The site on this Halobacterial output domain-containing protein from Haloferacales posed a mixed chemical problem: a binder had to cover an alanine-rich helix and nearby aromatic rings while accommodating an arginine, several glutamates and exposed backbone.

Target sequence: MKTTQSPGTHSVNAHSENTQVYCFEHEPDAEQTLTVSIARAIAAVTGTEPGSLRPRLYDVLDTEALEQLIRRSREAGSQVKVSFEIADLFITINGNSRILIQMPSTS

Starting nanobody: QVQLQESGGGLVQPGGSLRLSCAASGDISSIRFLGWYRQSPGKQRELVATIFSDDEKFHVYSVKGRFTISRENAKNAWYLQMNSLKPEDTGVYYCHAVLSDSRSSWGQGTQVTVSS

The two are predicted to dock like this:
């Protein structure tokens, strides 16, 4: 178990100073897709309505391909990680559908 | 217009529990989703948990399994059940509503202090 925390208005101890880091889990049996979970996680951390997010996930990557990649990784027990940037956020998804969001700290 | 009021904070020993409440008044139907945030002195406010209009819940990893966000539609109230509290959970807790017009509303906050 690792602890990931966003510090105050300036630096964190990690490589990225002035970065808040959030981690979420997408439940494998959830009704919503991983893509929807990622969009909602971004909406939650940015304080915006999910339908109002710009750019959309569809604008920056093939969301169906992402869904298939993570699903097959989980079924096979392999350790896949996907990382990408959207709206100044750095997102990492792993094979257990853990969503890591790094965002700039401002105050 | 939506007004939010938090309550339920207090002083508690490590390992203890608290239940925070957020009561909403005004144009309740405009609330699309609600989140709980916390802020320790000298630190930036951070998200703790979110509940969406379809009752889907998101908790940041550091509180997953210890905190549970919920709502009671009959009372226009949202809750944060906080179990197994640790000193690092100390801070002012705010509820935050995102509205259908993309505006937002914040409560005034409730203090949670976890001290041995």
């Amino acid at each position: 178990m690792k602890t990931t925390q966003s510090p105050g208005t300036h630096s964190v101890n990690a490589h990225s100073e002035n970065t808040q880091v959030y981690c979420f889990e997408h439940e494998p049996d959830a009704e919503q897709t991983l893509t929807v979970s990622i969009a909602r996680a971004i909406a939650a951390v940015t304080g915006t309505e999910p339908g109002s997010l710009r750019p959309r996930l569809y604008d920056v990557l093939d969301t169906e391909a992402l869904e298939q990649l993570i699903r097959r990784s989980r079924e096979a027990g392999s350790q896949v990680k996907v990382s990408f940037e959207i709206a100044d956020l750095f997102i990492t998804i792993n094979g257990n559908s853990r969503i890591l969001i790094q965002m700039p700290s401002t105050s | 217009q939506v007004q939010l009021q938090e309550s339920g904070g207090g002083l508690v020993q490590p390992g203890g529990s608290l239940r925070l409440s957020c009561a909403a008044s005004g144009d309740i139907s405009s609330i699309r989703f609600l989140g709980w945030y916390r802020q320790s002195p000298g630190k930036q406010r951070e998200l703790v948990a979110t509940i969406f209009s379809d009752d889907e819940k998101f908790h940041v990893y550091s509180v997953k399994g210890r905190f549970t966000i919920s709502r009671e539609n009959a009372k226009n109230a949202w809750y944060l059940q906080m179990n197994s509290l640790k000193p690092e959970d100390t801070g002012v807790y705010y509820c935050h509503a995102v509205l259908s017009d993309s505006r937002s509303s914040w409560g005034q906050g409730t203090q949670v202090t976890v001290s041995s």

Residues are numbered sequentially along each chain, not by an antibody scheme. The structures, and every judgement of whether binding rose, fell or held, came from computation rather than measurement. Each mutant was built on and compared with the baseline, the best design up to that point. Substituted residues always belong to the nanobody, and the partners named for them belong to the target.

The first mutant was E56->Y + S102->D + S104->Q. In CDR2, E56 had rested against Q32; in CDR3, S102 had hydrogen-bonded to S52, while S104 had no lasting partner. The modelled interaction got stronger, and this became the baseline. Y56 lay against Q32 and R40 and hydrogen-bonded to Q32 and S37. D102 kept the S52 bond and added one to the backbone of E49, despite their like charges, and Q104 bonded to the G47 backbone. The added hydrogen bonds probably helped, though no single substitution could be credited.

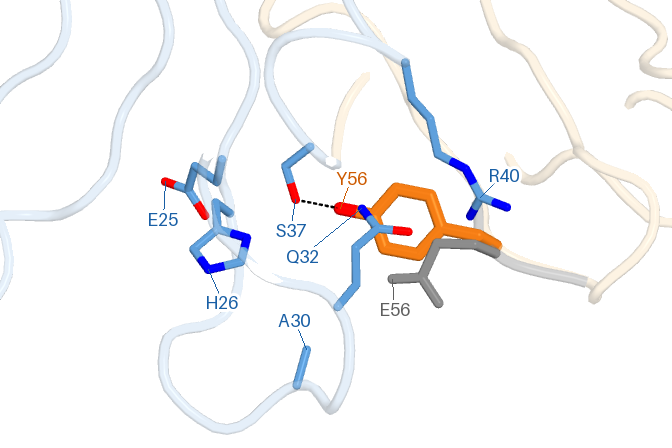
E56->Y near target Q32, S37 and R40, with the old side chain gray, the new one orange and target residues blue. The close-ups each come from a single predicted structure, whose polar contacts are dashed; the discussion ignores those that don't recur across predictions.

In F58->Y + L99->A + S100->L, the CDR2 residue F58 had been seated against F24, S37, R40 and A41. In CDR3, L99 had no regular partner and S100 only grazed E49. The modelled interaction weakened. Y58 kept F24, R40 and A41 and hydrogen-bonded to the S37 backbone, while the CDR3 contacts were unchanged. The contacts offered no clear explanation.

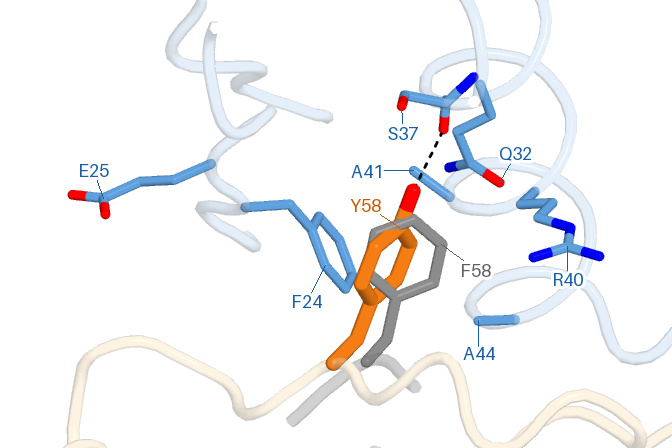
F58->Y among target F24, S37, R40 and A41.

R32->L + F33->Q + S100->N altered mainly CDR1, where R32 had formed a salt bridge with E49 and F33 had covered A43, T48 and P50; S100 had brushed E49. The modelled interaction was about the same, and the baseline stood. L32 touched E49 without the charge pair, Q33 hydrogen-bonded to the T48 backbone, and N100 made no lasting contact. Elsewhere, nanobody F52 gained contact with P50 and Q44 lost its bond to S105. Gains and losses may have cancelled.

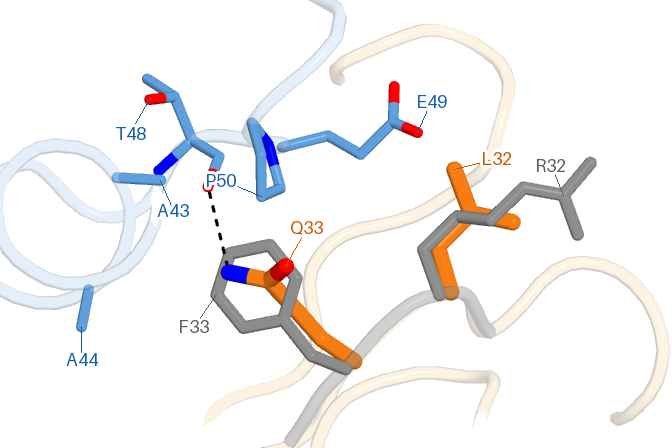
F33->Q and R32->L beside target A43, T48, E49 and P50.

D101->G removed a CDR3 side chain that had no consistent partner. The modelled interaction strengthened, and the glycine was carried forward. The G101 backbone hydrogen-bonded to E49. Greater flexibility, and one less negative charge near that glutamate, plausibly let the loop approach.

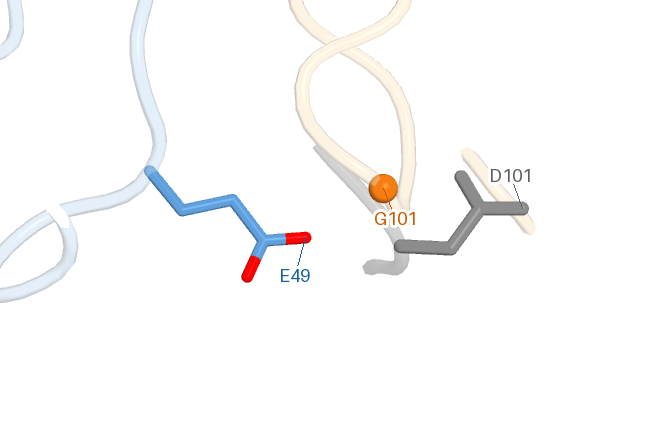
D101->G beside target E49.

F58->Y was then made alone, adding a hydroxyl to the ring that met F24, S37, R40 and A41. The result was a weaker modelled interaction. Y58 bonded to the S37 backbone but lost A41, while nanobody Y56 lost its bond to S37 and K64 its salt bridge with E27. A longer, more polar ring apparently fitted this spot poorly, which could also account for the earlier mutant containing it.

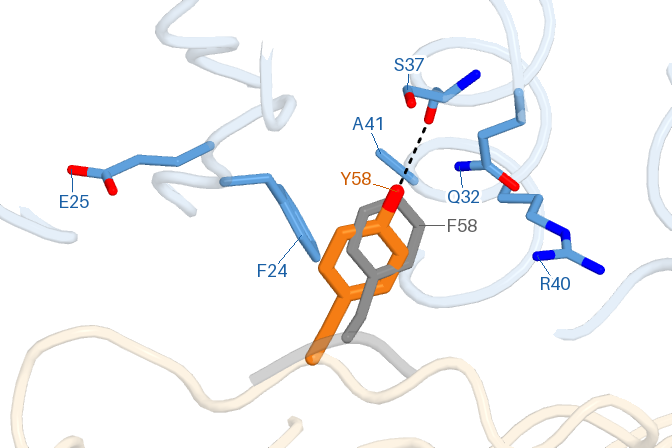
F58->Y with target F24, S37, R40 and A41.

F33->L replaced the ring spanning A43, A44, T48 and P50. The modelled interaction held level, and F33 stayed. Leucine reached only P50, suggesting that the ring's broad coverage contributed little.

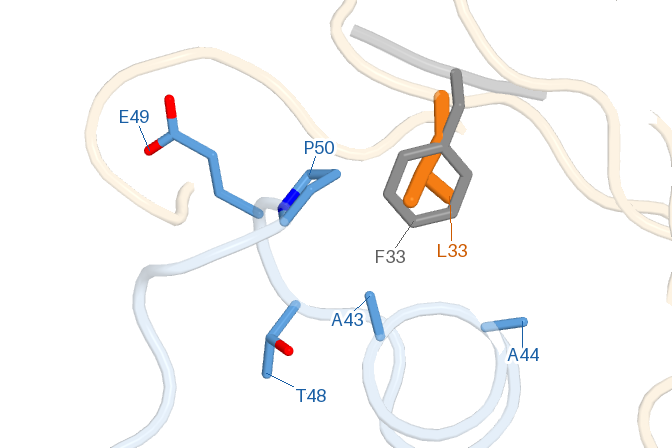
F33->L near target A43, A44, T48 and P50.

D54->W + F58->I + D102->S changed the CDR2 salt bridge from D54 to R40, the F58 ring beside F24 and the helix, and the D102 contacts with T48, E49 and S52. The modelled interaction became far weaker. No reliable bound arrangement emerged, so new contacts could not be read. Losing the charge pair or placing a branched side chain against the helix might have been responsible.

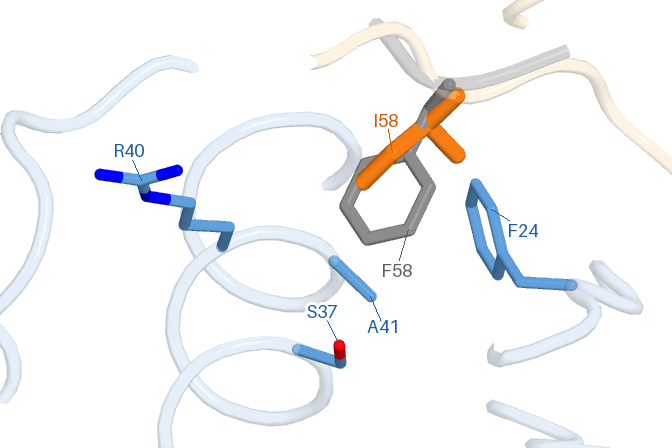
F58->I with target F24, S37, R40 and A41.

D102->H alone replaced the aspartate that touched T48 and bonded to S52 and the E49 backbone. This left the modelled interaction essentially unchanged, and it was not adopted. H102 hydrogen-bonded to E49, while nanobody Q104 lost its bond to G47. Relief of charge repulsion may have offset the lost contacts.

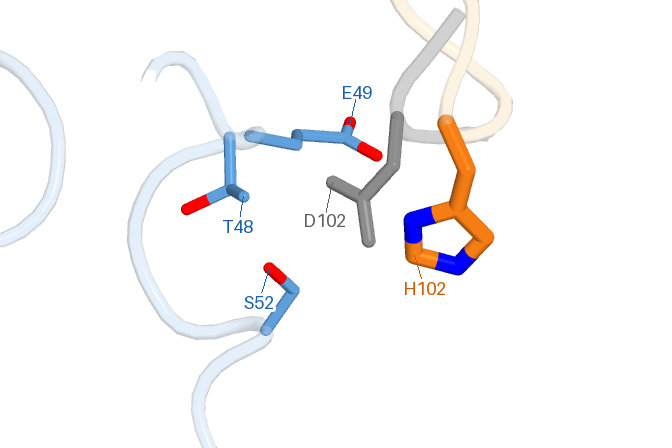
D102->H near target T48, E49 and S52.

F58->M exchanged the ring against F24, S37, R40 and A41 for a flexible thioether. The modelled interaction grew stronger, making this the baseline. M58 retained F24, R40 and A41, although neither its S37 contact nor the bond from nanobody Y56 to S37 remained. With no contacts added, the likely reason was fit: a slim, nonpolar chain could settle where rigid rings, especially tyrosine's, were less comfortable.

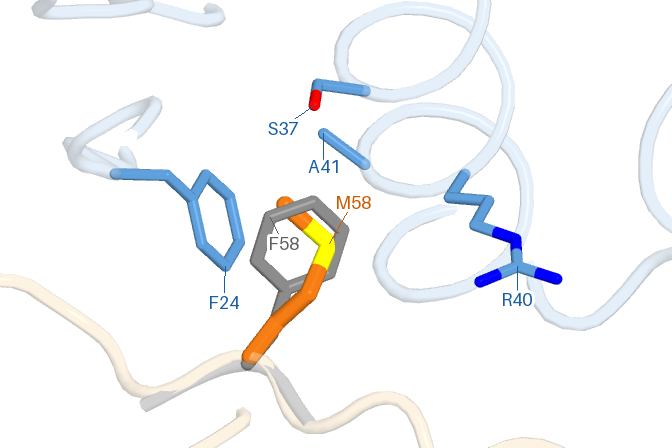
F58->M among target F24, S37, R40 and A41.

In F33->V + D54->N + Y56->F, F33 had covered A43, A44, T48 and P50, D54 had paired with R40, and Y56 had met R40 and bonded to Q32. The modelled interaction got weaker. V33 touched only E49, N54 had no steady partner, and F56 kept only R40. Nanobody F52 gained A43 and A44, and S53 bonded to E49, but the links from R32 to E49, Y37 to A44 and D102 to T48 disappeared. Loss of the R40 salt bridge was one plausible cause within this wider rearrangement.

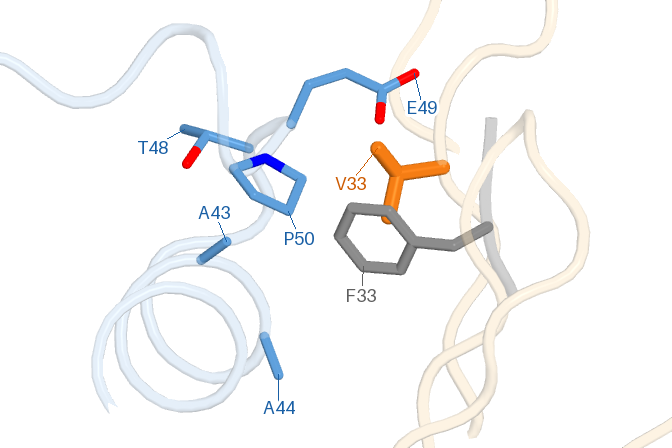
F33->V beside target A43, A44, T48, E49 and P50.

F52->D + H59->Y + D102->H involved the CDR2 ring lying on R40 and P50, a histidine that skimmed C23 and F24, and the aspartate beside T48 and E49. A much weaker modelled interaction followed, with no trustworthy placement of the nanobody. Because D102->H had been neutral earlier, suspicion fell on the CDR2 substitutions.

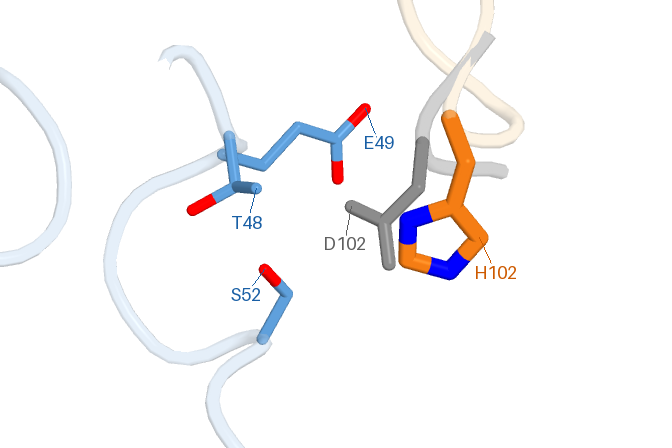
D102->H with target T48, E49 and S52.

F33->S reduced the side chain over A43, A44, T48 and P50 to a small polar one. The modelled interaction was preserved, with no change of baseline. S33 made no persistent contact, further suggesting that this ring was dispensable.

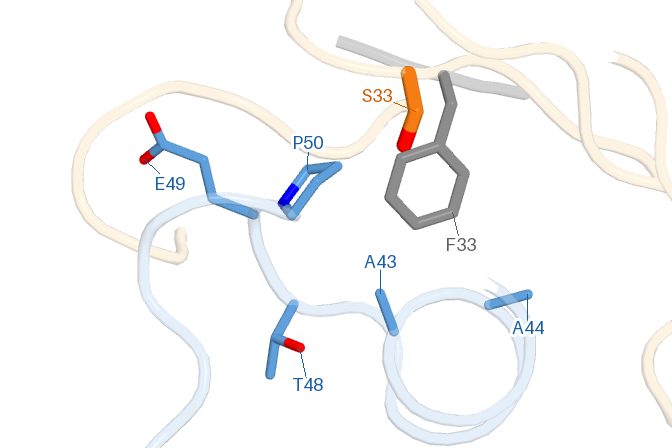
F33->S near target A43, A44, T48 and P50.

D55->G affected a CDR2 residue without a regular partner. The modelled interaction scarcely differed, and D55 was kept. Glycine made no contact either, so the position probably lay outside the interface.

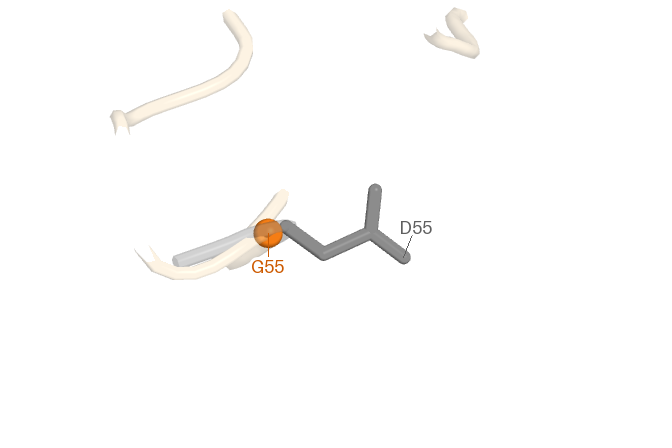
D55->G, with no target residue close enough to be drawn.

K57->A shortened another CDR2 side chain that had not engaged the target. The modelled interaction remained comparable, and the baseline was retained. Alanine also stayed clear, implying that the lysine's charge mattered little.

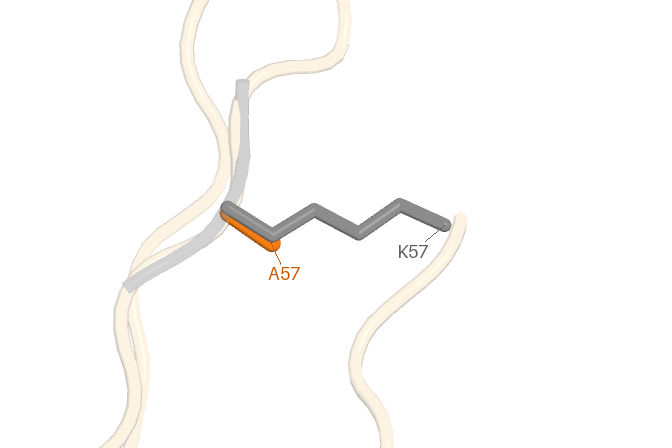
K57->A, with no target residue near enough to show.

In Y56->F + S100->A + D102->N, Y56 had lain against Q32 and R40 and bonded to Q32, S100 had grazed E49, and D102 had met T48 and the E49 backbone. The modelled interaction neither rose nor fell appreciably, so none was kept. F56 still touched Q32 and R40, A100 still grazed E49, and N102 reproduced the aspartate's contacts without its charge. Neither the hydroxyl at 56 nor the charge at 102 seemed essential, although compensation was possible.

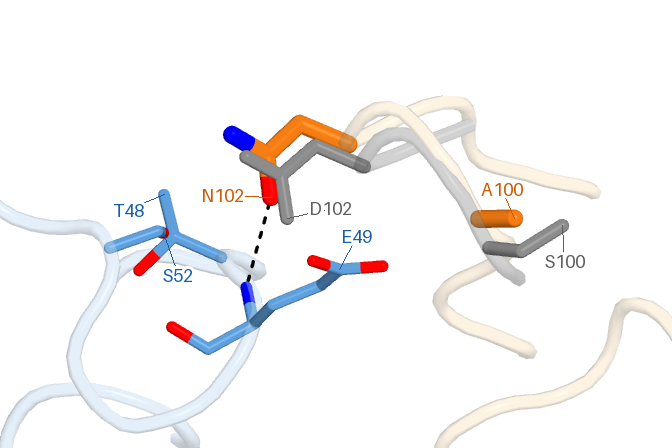
D102->N and S100->A near target T48, E49 and S52.

I28->V trimmed a CDR1 residue with no sustained target contact. The modelled interaction stayed as it was, as did the baseline. Valine likewise found no partner, probably lying too far away.

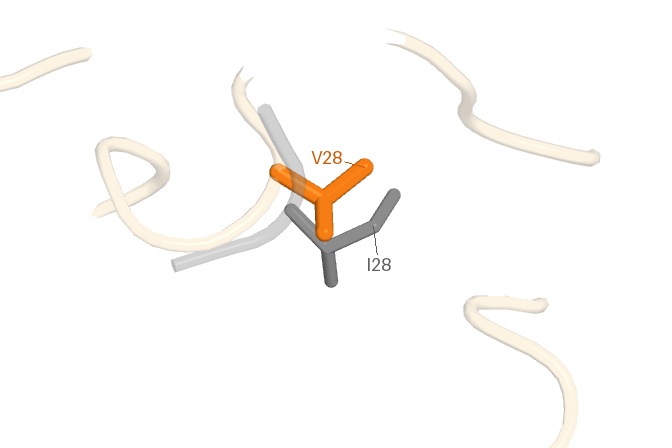
I28->V, with no target residue within drawing range.

T50->R + Y56->L + M58->F altered CDR2, where T50 had sat against A44, Y56 against Q32 and R40, and M58 against F24, R40 and A41. The modelled interaction weakened sharply, and the complex could not be placed with confidence. Phenylalanine had been workable at 58 before. A bulky, charged arginine facing A44 was a plausible culprit, but it was never separated from the loss of the ring at 56.

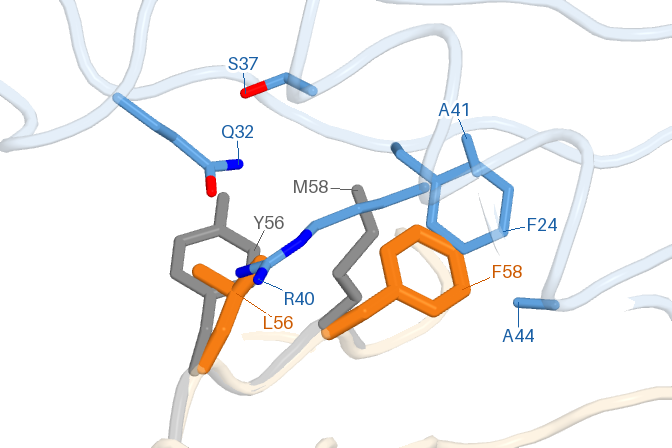
M58->F and Y56->L, overlaid on the baseline's pose, near target F24, Q32, R40 and A41.

F52->D on its own put a carboxylate in place of the ring on R40 and P50. The modelled interaction was far weaker. D52 hardly reached either residue and formed no salt bridge with R40; nanobody F33 also lost A43 and T48, and D102 lost T48. The ring probably provided nonpolar cover that a short, charged group could not, and its removal could explain the earlier mutant containing F52->D.

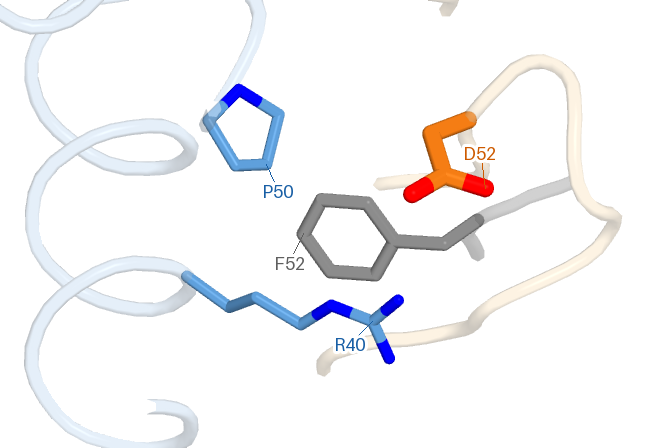
F52->D beside target R40 and P50.

The best design overall carried E56->Y + F58->M + D101->G + S102->D + S104->Q. Its interface was predicted with confidence, and its modelled interaction was far stronger than that of the start, although the G101 bond to E49 was no longer among its contacts.

Final sequence: QVQLQESGGGLVQPGGSLRLSCAASGDISSIRFLGWYRQSPGKQRELVATIFSDDYKMHVYSVKGRFTISRENAKNAWYLQMNSLKPEDTGVYYCHAVLSGDRQSWGQGTQVTVSS

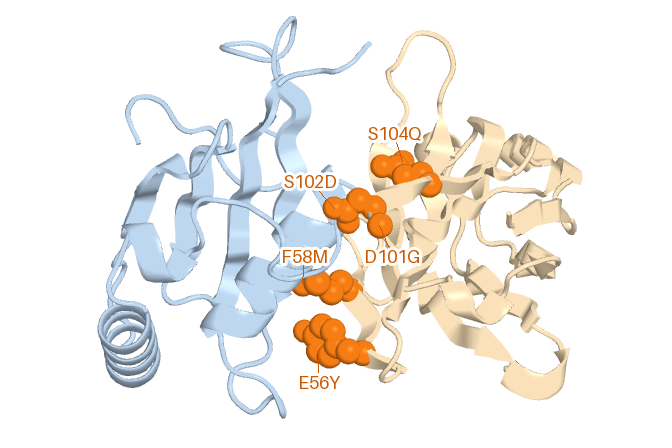
The final complex, with the target pale blue, the nanobody pale orange and side chains that differ from the start as orange spheres.

The predictions favored a binder that covered the target's helix with CDR2. They preferred phenylalanine to aspartate at 52, over R40 and P50, and a flexible, nonpolar methionine at 58, against F24, R40 and A41. Less directly, they supported an aromatic ring at 56, an acid at 54 to pair with R40, and a small residue at 50 facing A44. In CDR3 they favored glycine at 101 and accepted aspartate, asparagine or histidine at 102, near E49, with Q104 reaching the G47 backbone.

The framework supplied much of the remaining interface, though it went untested: nanobody R45, L47 and Y61 made backbone hydrogen bonds with target Q20, Y22 and C23, Y37 bonded to the A44 backbone, and K64 paired with E25 and E27. Nanobody positions 28, 33, 55 and 57 tolerated the single substitutions tried. The predictions argued most clearly against aspartate at 52 and tyrosine at 58, and more tentatively against arginine at 50 or giving up the salt bridge at 54.